# A nanobody against a BON domain-containing protein

The target was a BON domain-containing protein from Hyphomicrobiales.

Target sequence: MADVNEVERALADAIEKRMLEGAGKLSGVKTVDGVVQVTFLGVTDDAHVFDTLSGALLDLRILLEVQPDLDVKIRRK

Starting nanobody, numbered sequentially like the target: QVQLVESGGGLVQAGDSLRVSCAGSGFISRIFAMGWFRQAPGKEREFVASILIYDLTDYADSVRGRFTISRDNAESMMYLQMNSLKPEDTAVYYCAARESFRARVTSEGDYDYWGQGTQVTVSS

Modelled complex:
């Protein structure tokens, strides 16, 4: 099974490649009790944040399929 | 809050086609997956089809090749096109939605929101 730390790093990298300047900022990716929490700061464009995470998840779908119980959620601060 | 309402069910003959629809309200930016389930009389609710972000789809083996799930995010609609219907497809069809991402969403417990269902009856 893929290491949770590998998932966190891969998601952070994929999100940062997609994130538009001014839409918000990725604060971190942390897994708590099987839920990968993707935290954004200063969100001004919710649709972009959703699309960015969605694209990152698609890029990493093979890695995520080996952890079928792992949930990924957006957090906003 | 997400609310789901199914429509388009009815009585058809074996071999016919029917399209059922699911109208959603609430935040589209919170829904990573949607799906269709069905429940025949005396049976447990079973998975039919799912659609993830970027239109990644999955189907139960019993409907693969006959049913097509699709969605229109702009209108907050999801559809199930059912072709070559058989009497065993008779069931109440439910749409469902999931707020978080998960790679496989084929179980009833994977979904957070449910509609009330629409009846599809296929006579022989």
């Amino acid at each position: 099974m893929a290491d949770v730390n590998e998932v966190e790093r891969a998601l952070a990298d994929a999100i940062e490649k997609r994130m538009l300047e001014g839409a918000g900022k990725l604060s971190g990716v942390k897994t708590v009790d099987g839920v990968v929490q993707v935290t954004f700061l200063g969100v001004t464009d919710d649709a972009h944040v959703f699309d960015t995470l969605s694209g990152a998840l698609l890029d990493l779908r093979i890695l995520l399929e080996v952890q079928p119980d792992l949930d990924v959620k957006i957090r906003r601060k | 809050q997400v609310q789901l309402v199914e429509s388009g069910g009815g009585l058809v003959q074996a071999g016919d086609s029917l399209r059922v629809s699911c109208a959603g309200s609430g935040f589209i930016s919170r829904i990573f997956a949607m799906g269709w389930f069905r429940q025949a009389p005396g049976k447990e609710r079973e998975f039919v089809a799912s659609i993830l972000i970027y239109d990644l789809t999955d189907y139960a083996d019993s409907v693969r090749g006959r049913f097509t799930i699709s969605r229109d995010n702009a209108e907050s609609m999801m559809y199930l096109q059912m072709n070559s219907l058989k009497p065993e497809d008779t069931a109440v069809y439910y749409c469902a939605a999931r707020e978080s991402f998960r790679a496989r969403v084929t179980s009833e417990g994977d979904y957070d929101y449910w509609g009330q269902g629409t009846q599809v009856t296929v006579s022989s």

Every structure here, and every gain, loss or tie in binding, was computed rather than measured.

## CDR3 and CDR1 at the target's hydrophobic surface

The first round tried F101T in the nanobody's CDR3. Phe101 lay against the target's helical Leu57 and Leu64 and against Val72 in a strand, with which it also shared a backbone hydrogen bond. The mutation was predicted to hurt binding badly, and the starting design remained the incumbent. No reliable pose emerged, but a short, partly polar threonine probably could not span these hydrophobic side chains.

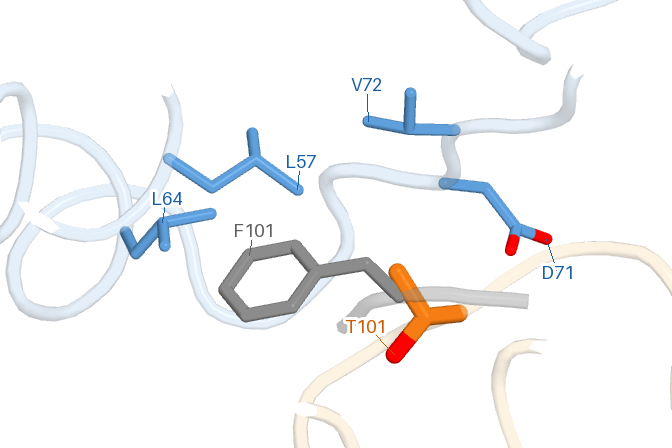
F101T beside target Leu57, Leu64, Asp71 and Val72, with the old side chain gray, the new one orange and target residues blue. Dashes in these pictures mark polar contacts in a single prediction; the text counts only contacts that most of the models share.

Round two, F101M, put a longer, flexible hydrophobic side chain at the same site among target Leu57, Leu64 and Val72. With it, the nanobody was expected to bind far worse, and the complex could not be modelled with confidence. Hydrophobicity alone was apparently insufficient, which suggested that the ring's breadth and rigidity mattered.

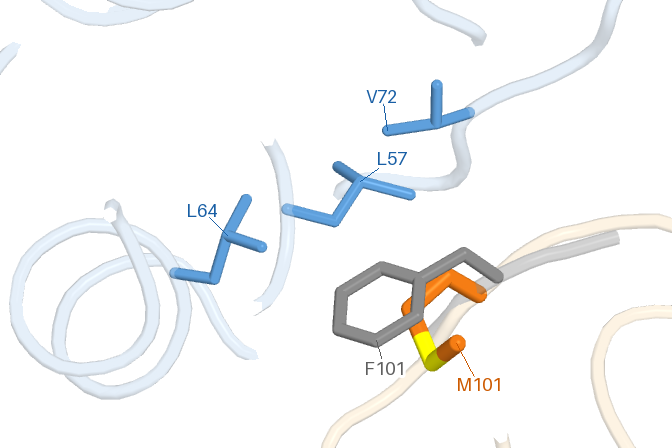
F101M with target Leu57, Leu64 and Val72.

I31W moved to CDR1, where Ile31 only grazed target Phe50. Against the incumbent, this variant lost on predicted affinity. Its placement was uncertain, so no contacts explained the loss, though a bulky indole may have been hard to accommodate in the loop.

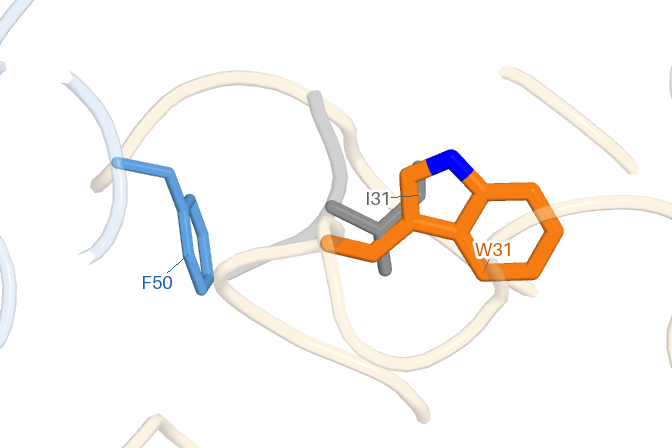
I31W near target Phe50.

Next door, F32P replaced a binder ring that sat among target Phe50, Leu53, Leu57 and Ile74. It seemed strongly unfavorable to modelled binding and gave no dependable pose. Proline presumably left much of that hydrophobic patch uncovered, and it may also have constrained the CDR1 backbone.

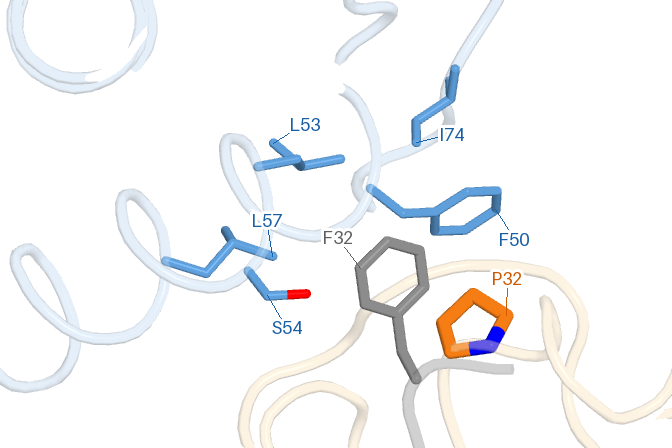
F32P with target Phe50, Leu53, Ser54, Leu57 and Ile74.

Round five, S100T, added a methyl group to a CDR3 serine that rested against Lys73 on the target's strand. Once it was made, the predicted interaction was undermined. The model did not settle on a binding mode. Threonine kept the hydroxyl, so its branching may have fitted poorly so close to the strand.

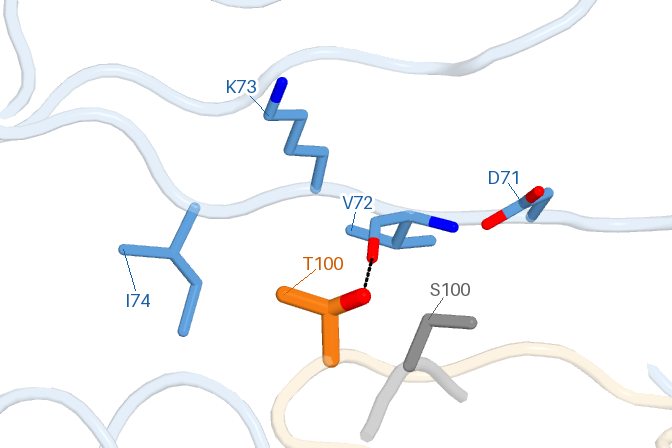
S100T alongside target Asp71, Val72, Lys73 and Ile74.

F101N returned to the binder ring held by target Leu57, Leu64 and Val72, this time with an amide. It was expected to weaken the complex greatly, and no trustworthy pose was found. A polar group would be costly to bury among those aliphatic side chains, and like threonine and methionine, asparagine lacked the ring's broad face.

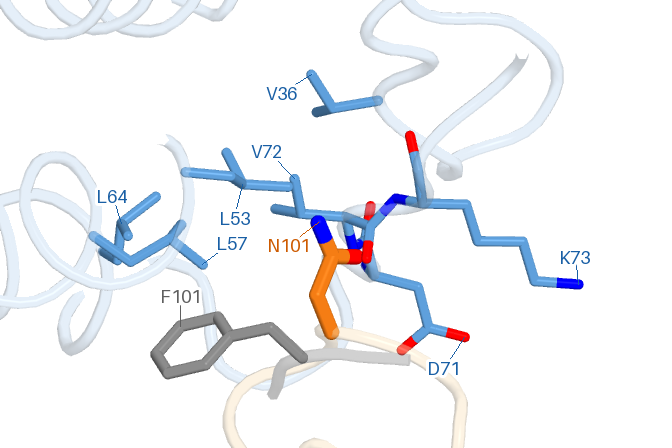
F101N laid onto the earlier design's pose, with target Val36, Leu53, Leu57, Leu64, Asp71, Val72 and Lys73.

## CDR1 around target Phe50

Round seven tried S29M, lengthening a small binder residue that leaned on target Phe50. It hurt predicted binding, and the starting design stayed in place. With no credible pose, the cause was unclear. A flexible chain may have gained too little packing to pay for being ordered.

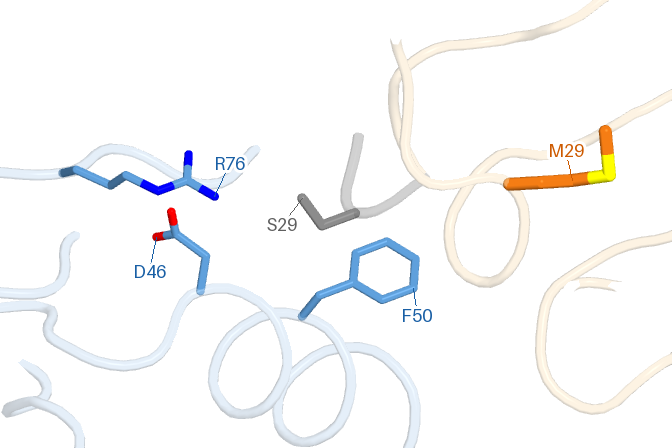
S29M laid onto the earlier design's pose, near target Asp46, Phe50 and Arg76.

S29G instead removed the side chain that met target Phe50. With this mutation the nanobody was predicted to bind better, and the variant became the incumbent.

Gly29 itself only brushed target Phe50 and Arg76, and the new interactions appeared in CDR3. Binder Ser100 gained a hydrogen bond to target Asp71, while binder Arg104 gained a backbone hydrogen bond to Pro68 and a salt bridge to Asp69. Binder Arg102 gave up its hydrogen bond to Pro68 and its salt bridge to Asp71. Glycine may have let the nanobody settle a little differently, with the benefit arising away from the mutation.

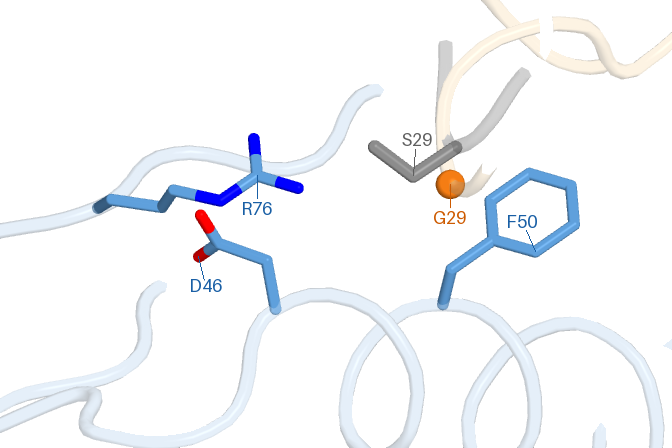
S29G near target Asp46, Phe50 and Arg76.

R30L exchanged a charged CDR1 residue, which made only glancing contact with target Phe50, for a hydrophobic one. It lost heavily to the incumbent on predicted affinity and could not be placed reliably. So faint a contact did not explain the loss. Arg30 may have supported the loop's shape or complemented the target's overall negative charge.

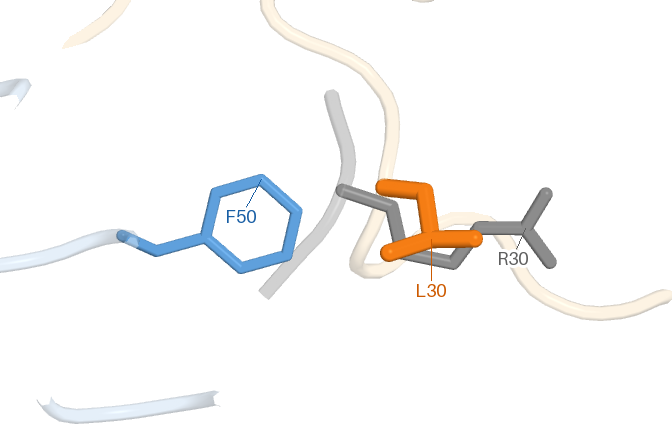
R30L near target Phe50.

Round ten, F32L, put an aliphatic side chain in place of the binder ring among target Phe50, Leu53, Leu57 and Ile74. In the prediction it appeared highly unfavorable to binding.

Leu32 retained only Phe50. Binder Ile53 picked up contact with Phe50 and binder Arg102 regained its salt bridge to Asp71, but the bonds that Ser100 and Arg104 had acquired with S29G disappeared. Leucine was probably too short to reach across the patch, and the resulting shift seemed to extend to CDR3.

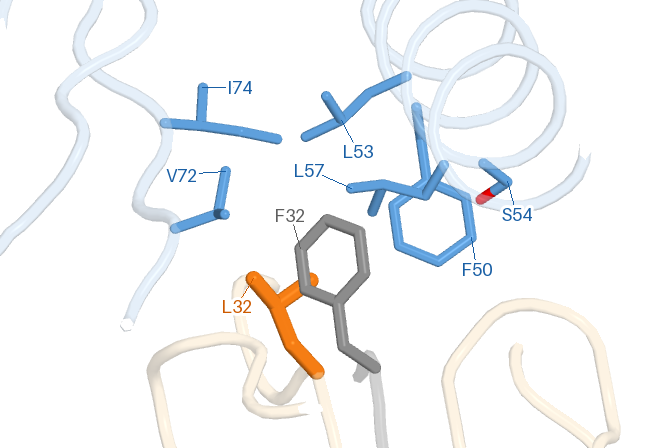
F32L with target Phe50, Leu53, Ser54, Leu57, Val72 and Ile74.

## CDR2 and CDR1 along the helical face

I53V trimmed one carbon from a CDR2 residue that lay against target Ser54 and Leu57. Once it was made, the modelled interaction was greatly strengthened, and the variant took over as incumbent, carrying S29G with it. Val53 kept Ser54 and exchanged Leu57 for Phe50. The shorter branch may have seated more comfortably against the helix, though this modest exchange did not fully account for so large a gain.

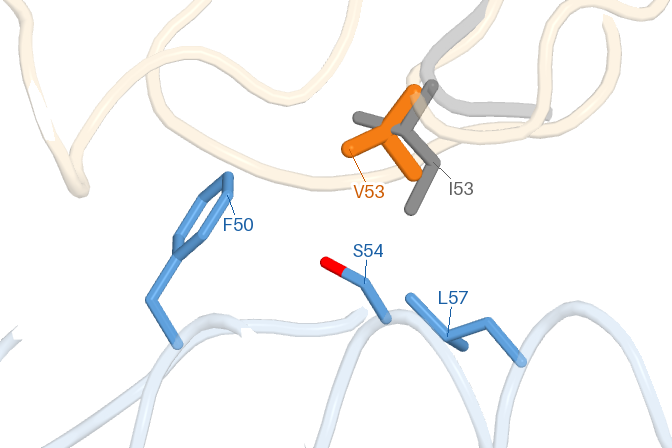
I53V with target Phe50, Ser54 and Leu57.

Round twelve, Y54R, changed the neighboring binder tyrosine, which in the incumbent covered target Leu57, Leu58 and Arg61. It was expected to weaken the complex severely, and no convincing pose resulted. Arginine likely made a poorer cover for the leucines than the ring did, and it would have brought a positive charge close to Arg61.

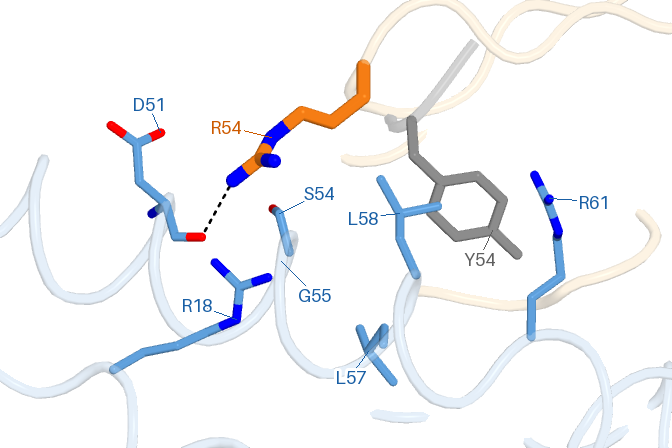
Y54R with target Arg18, Asp51, Ser54, Gly55, Leu57, Leu58 and Arg61.

The next round combined two mutations, G29Y/D58N. Binder Gly29 hardly reached target Phe50, and binder Asp58 in CDR2 had no lasting contact with the target. Together they helped predicted binding, and both joined I53V in the new incumbent.

Tyr29 lay against target Asp46, Ala47 and Phe50, while Asn58 still made no persistent contact. A rigid ring may have used this surface in a way that methionine could not. Removing a negative charge might also have helped against an acidic target, however, and since neither mutation was tried alone, the credit could not be divided.

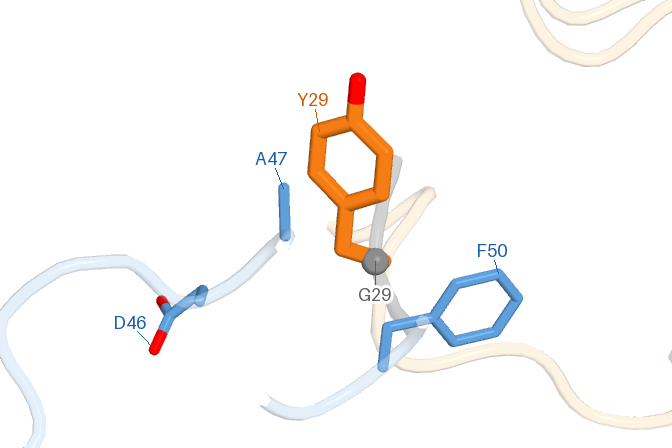
G29Y, from the G29Y/D58N pair, with target Asp46, Ala47 and Phe50.

## The strand edge and the adjoining helical residues

S100Y enlarged the CDR3 serine that now hydrogen-bonded to target Asp71 as well as touching Lys73. With tyrosine there, the nanobody was predicted to bind far worse, and its position on the target became uncertain. Taken with threonine, this suggested a tight spot where a small hydroxyl could reach Asp71 without crowding the neighboring backbone bond between binder Phe101 and target Val72.

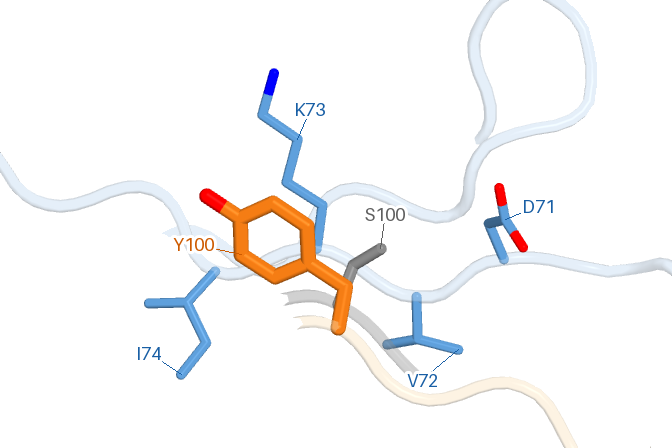
S100Y alongside target Asp71, Val72, Lys73 and Ile74.

Round fifteen, F32G, stripped away the binder side chain that contacted target Phe50, Leu53, Leu57 and Ile74. The variant fell far behind the incumbent on predicted affinity. Gly32 kept no stable contact with the target. As with proline and leucine, the likeliest cause was the loss of a ring that reached both the helix and the strand.

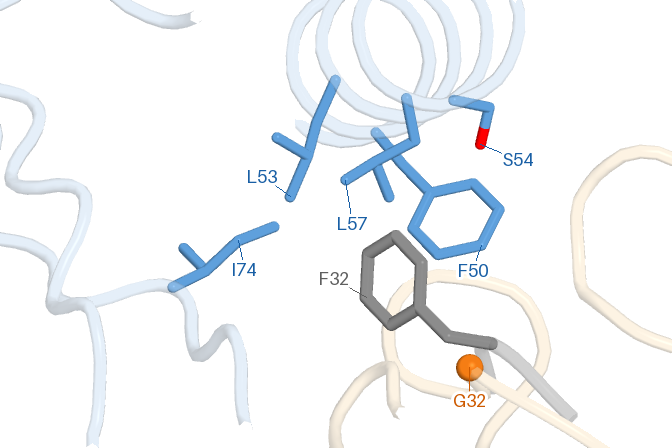
F32G with target Phe50, Leu53, Ser54, Leu57 and Ile74.

Y54L addressed the CDR2 tyrosine, which by then hydrogen-bonded to target Glu65 in addition to covering Leu57, Leu58 and Arg61. It seemed very unfavorable to computed binding. Leu54 merely skimmed target Ser54, and binder Val53 lost its contact with Phe50. Leucine apparently lacked the reach to cover this surface, and it had no hydroxyl to offer Glu65.

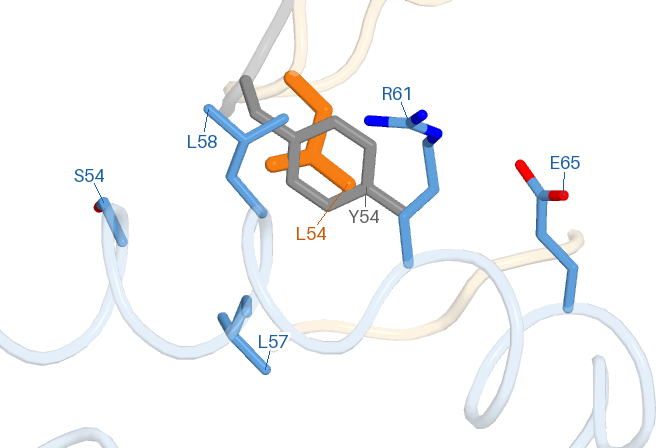
Y54L with target Ser54, Leu57, Leu58, Arg61 and Glu65.

R98Y replaced the CDR3 arginine that formed a salt bridge with target Asp71. Once it was made, the predicted interaction was severely undermined, and no pose could be trusted. A neutral tyrosine could not reproduce the charge pair, which probably helped hold CDR3 at the strand.

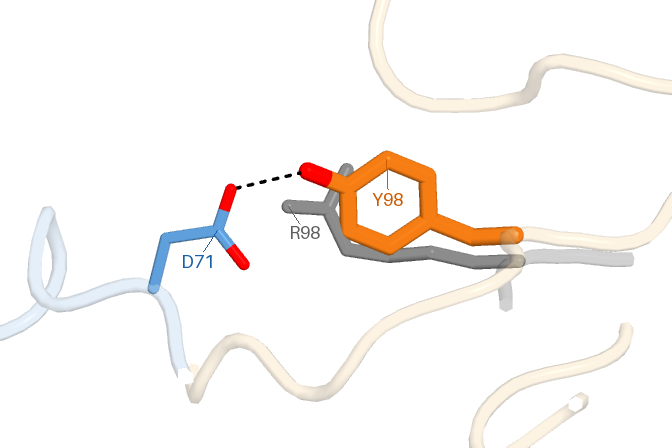
R98Y near target Asp71.

Round eighteen tried Y54R again, now with Tyr29 and Asn58 present and with binder Tyr54 contacting target Leu57, Leu58, Arg61 and Glu65. It was again expected to weaken the complex greatly, and the incumbent stood.

This time there was a pose, in which Arg54 touched only target Leu58. Binder Val53 moved from Phe50 to Leu58, and binder Leu56 picked up Leu58 and Arg61. In CDR3, Ser100 lost its hydrogen bond to target Asp71 and Ala103 lost its backbone bond to Pro68. Arginine formed no salt bridge with Glu65, and the wider changes suggested that the tyrosine had helped position the whole nanobody.

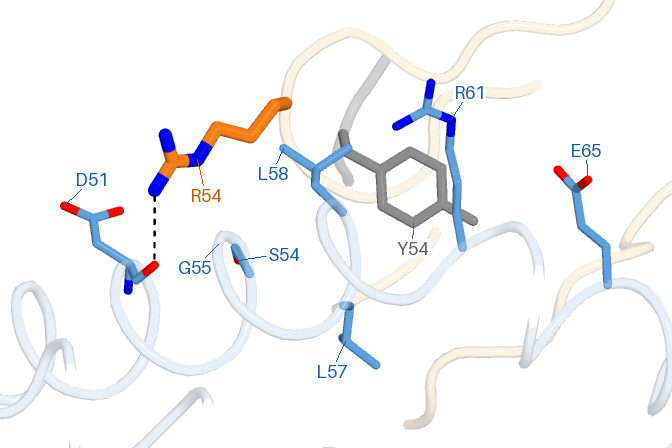
Y54R with target Asp51, Ser54, Gly55, Leu57, Leu58, Arg61 and Glu65.

## What this target wants from a binder

The best design came from round thirteen and differed from the start by S29Y/I53V/D58N. It was predicted to bind far better than the starting nanobody, with a confidently modelled interface.

Final sequence: QVQLVESGGGLVQAGDSLRVSCAGSGFIYRIFAMGWFRQAPGKEREFVASILVYDLTNYADSVRGRFTISRDNAESMMYLQMNSLKPEDTAVYYCAARESFRARVTSEGDYDYWGQGTQVTVSS

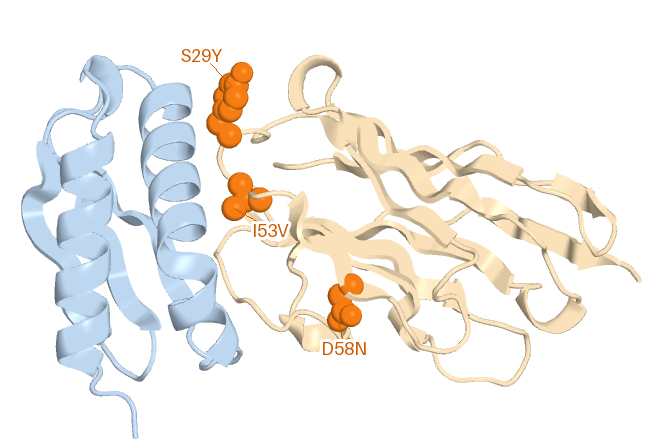
The final complex, with the target pale blue, the binder pale orange and the side chains that differ from the start as orange spheres.

The predictions favored aromatic side chains at the binder positions covering the target's hydrophobic surface. These were Phe32 over target Phe50, Leu53, Leu57 and Ile74, Phe101 over Leu57, Leu64 and Val72, and Tyr54 over Leu57, Leu58 and Arg61, with its hydroxyl available to Glu65. Every replacement tried at these positions was heavily penalized, even the hydrophobic ones.

Beside these rings, the predictions preferred valine to isoleucine at binder position 53, against target Phe50 and Ser54. At position 29, glycine beat serine and methionine did not, while tyrosine improved on glycine in a variant that also carried Asn58.

Along the target's strand and loop, the favored arrangement was polar. Binder Arg98 and a small Ser100 engaged target Asp71, Arg102 and Arg104 paired with Asp69, and the CDR3 backbone bonded to Val72 and Pro68, although the roles of Arg102 and Arg104 were never tested by mutation.

The predictions argued against giving up any of the rings at 32, 54 and 101, enlarging Ser100 or removing the charge at 98. They also disfavored leucine at 30 and tryptophan at 31, where the original residues scarcely met the target, so a sparse contact did not mean that a position was free to change.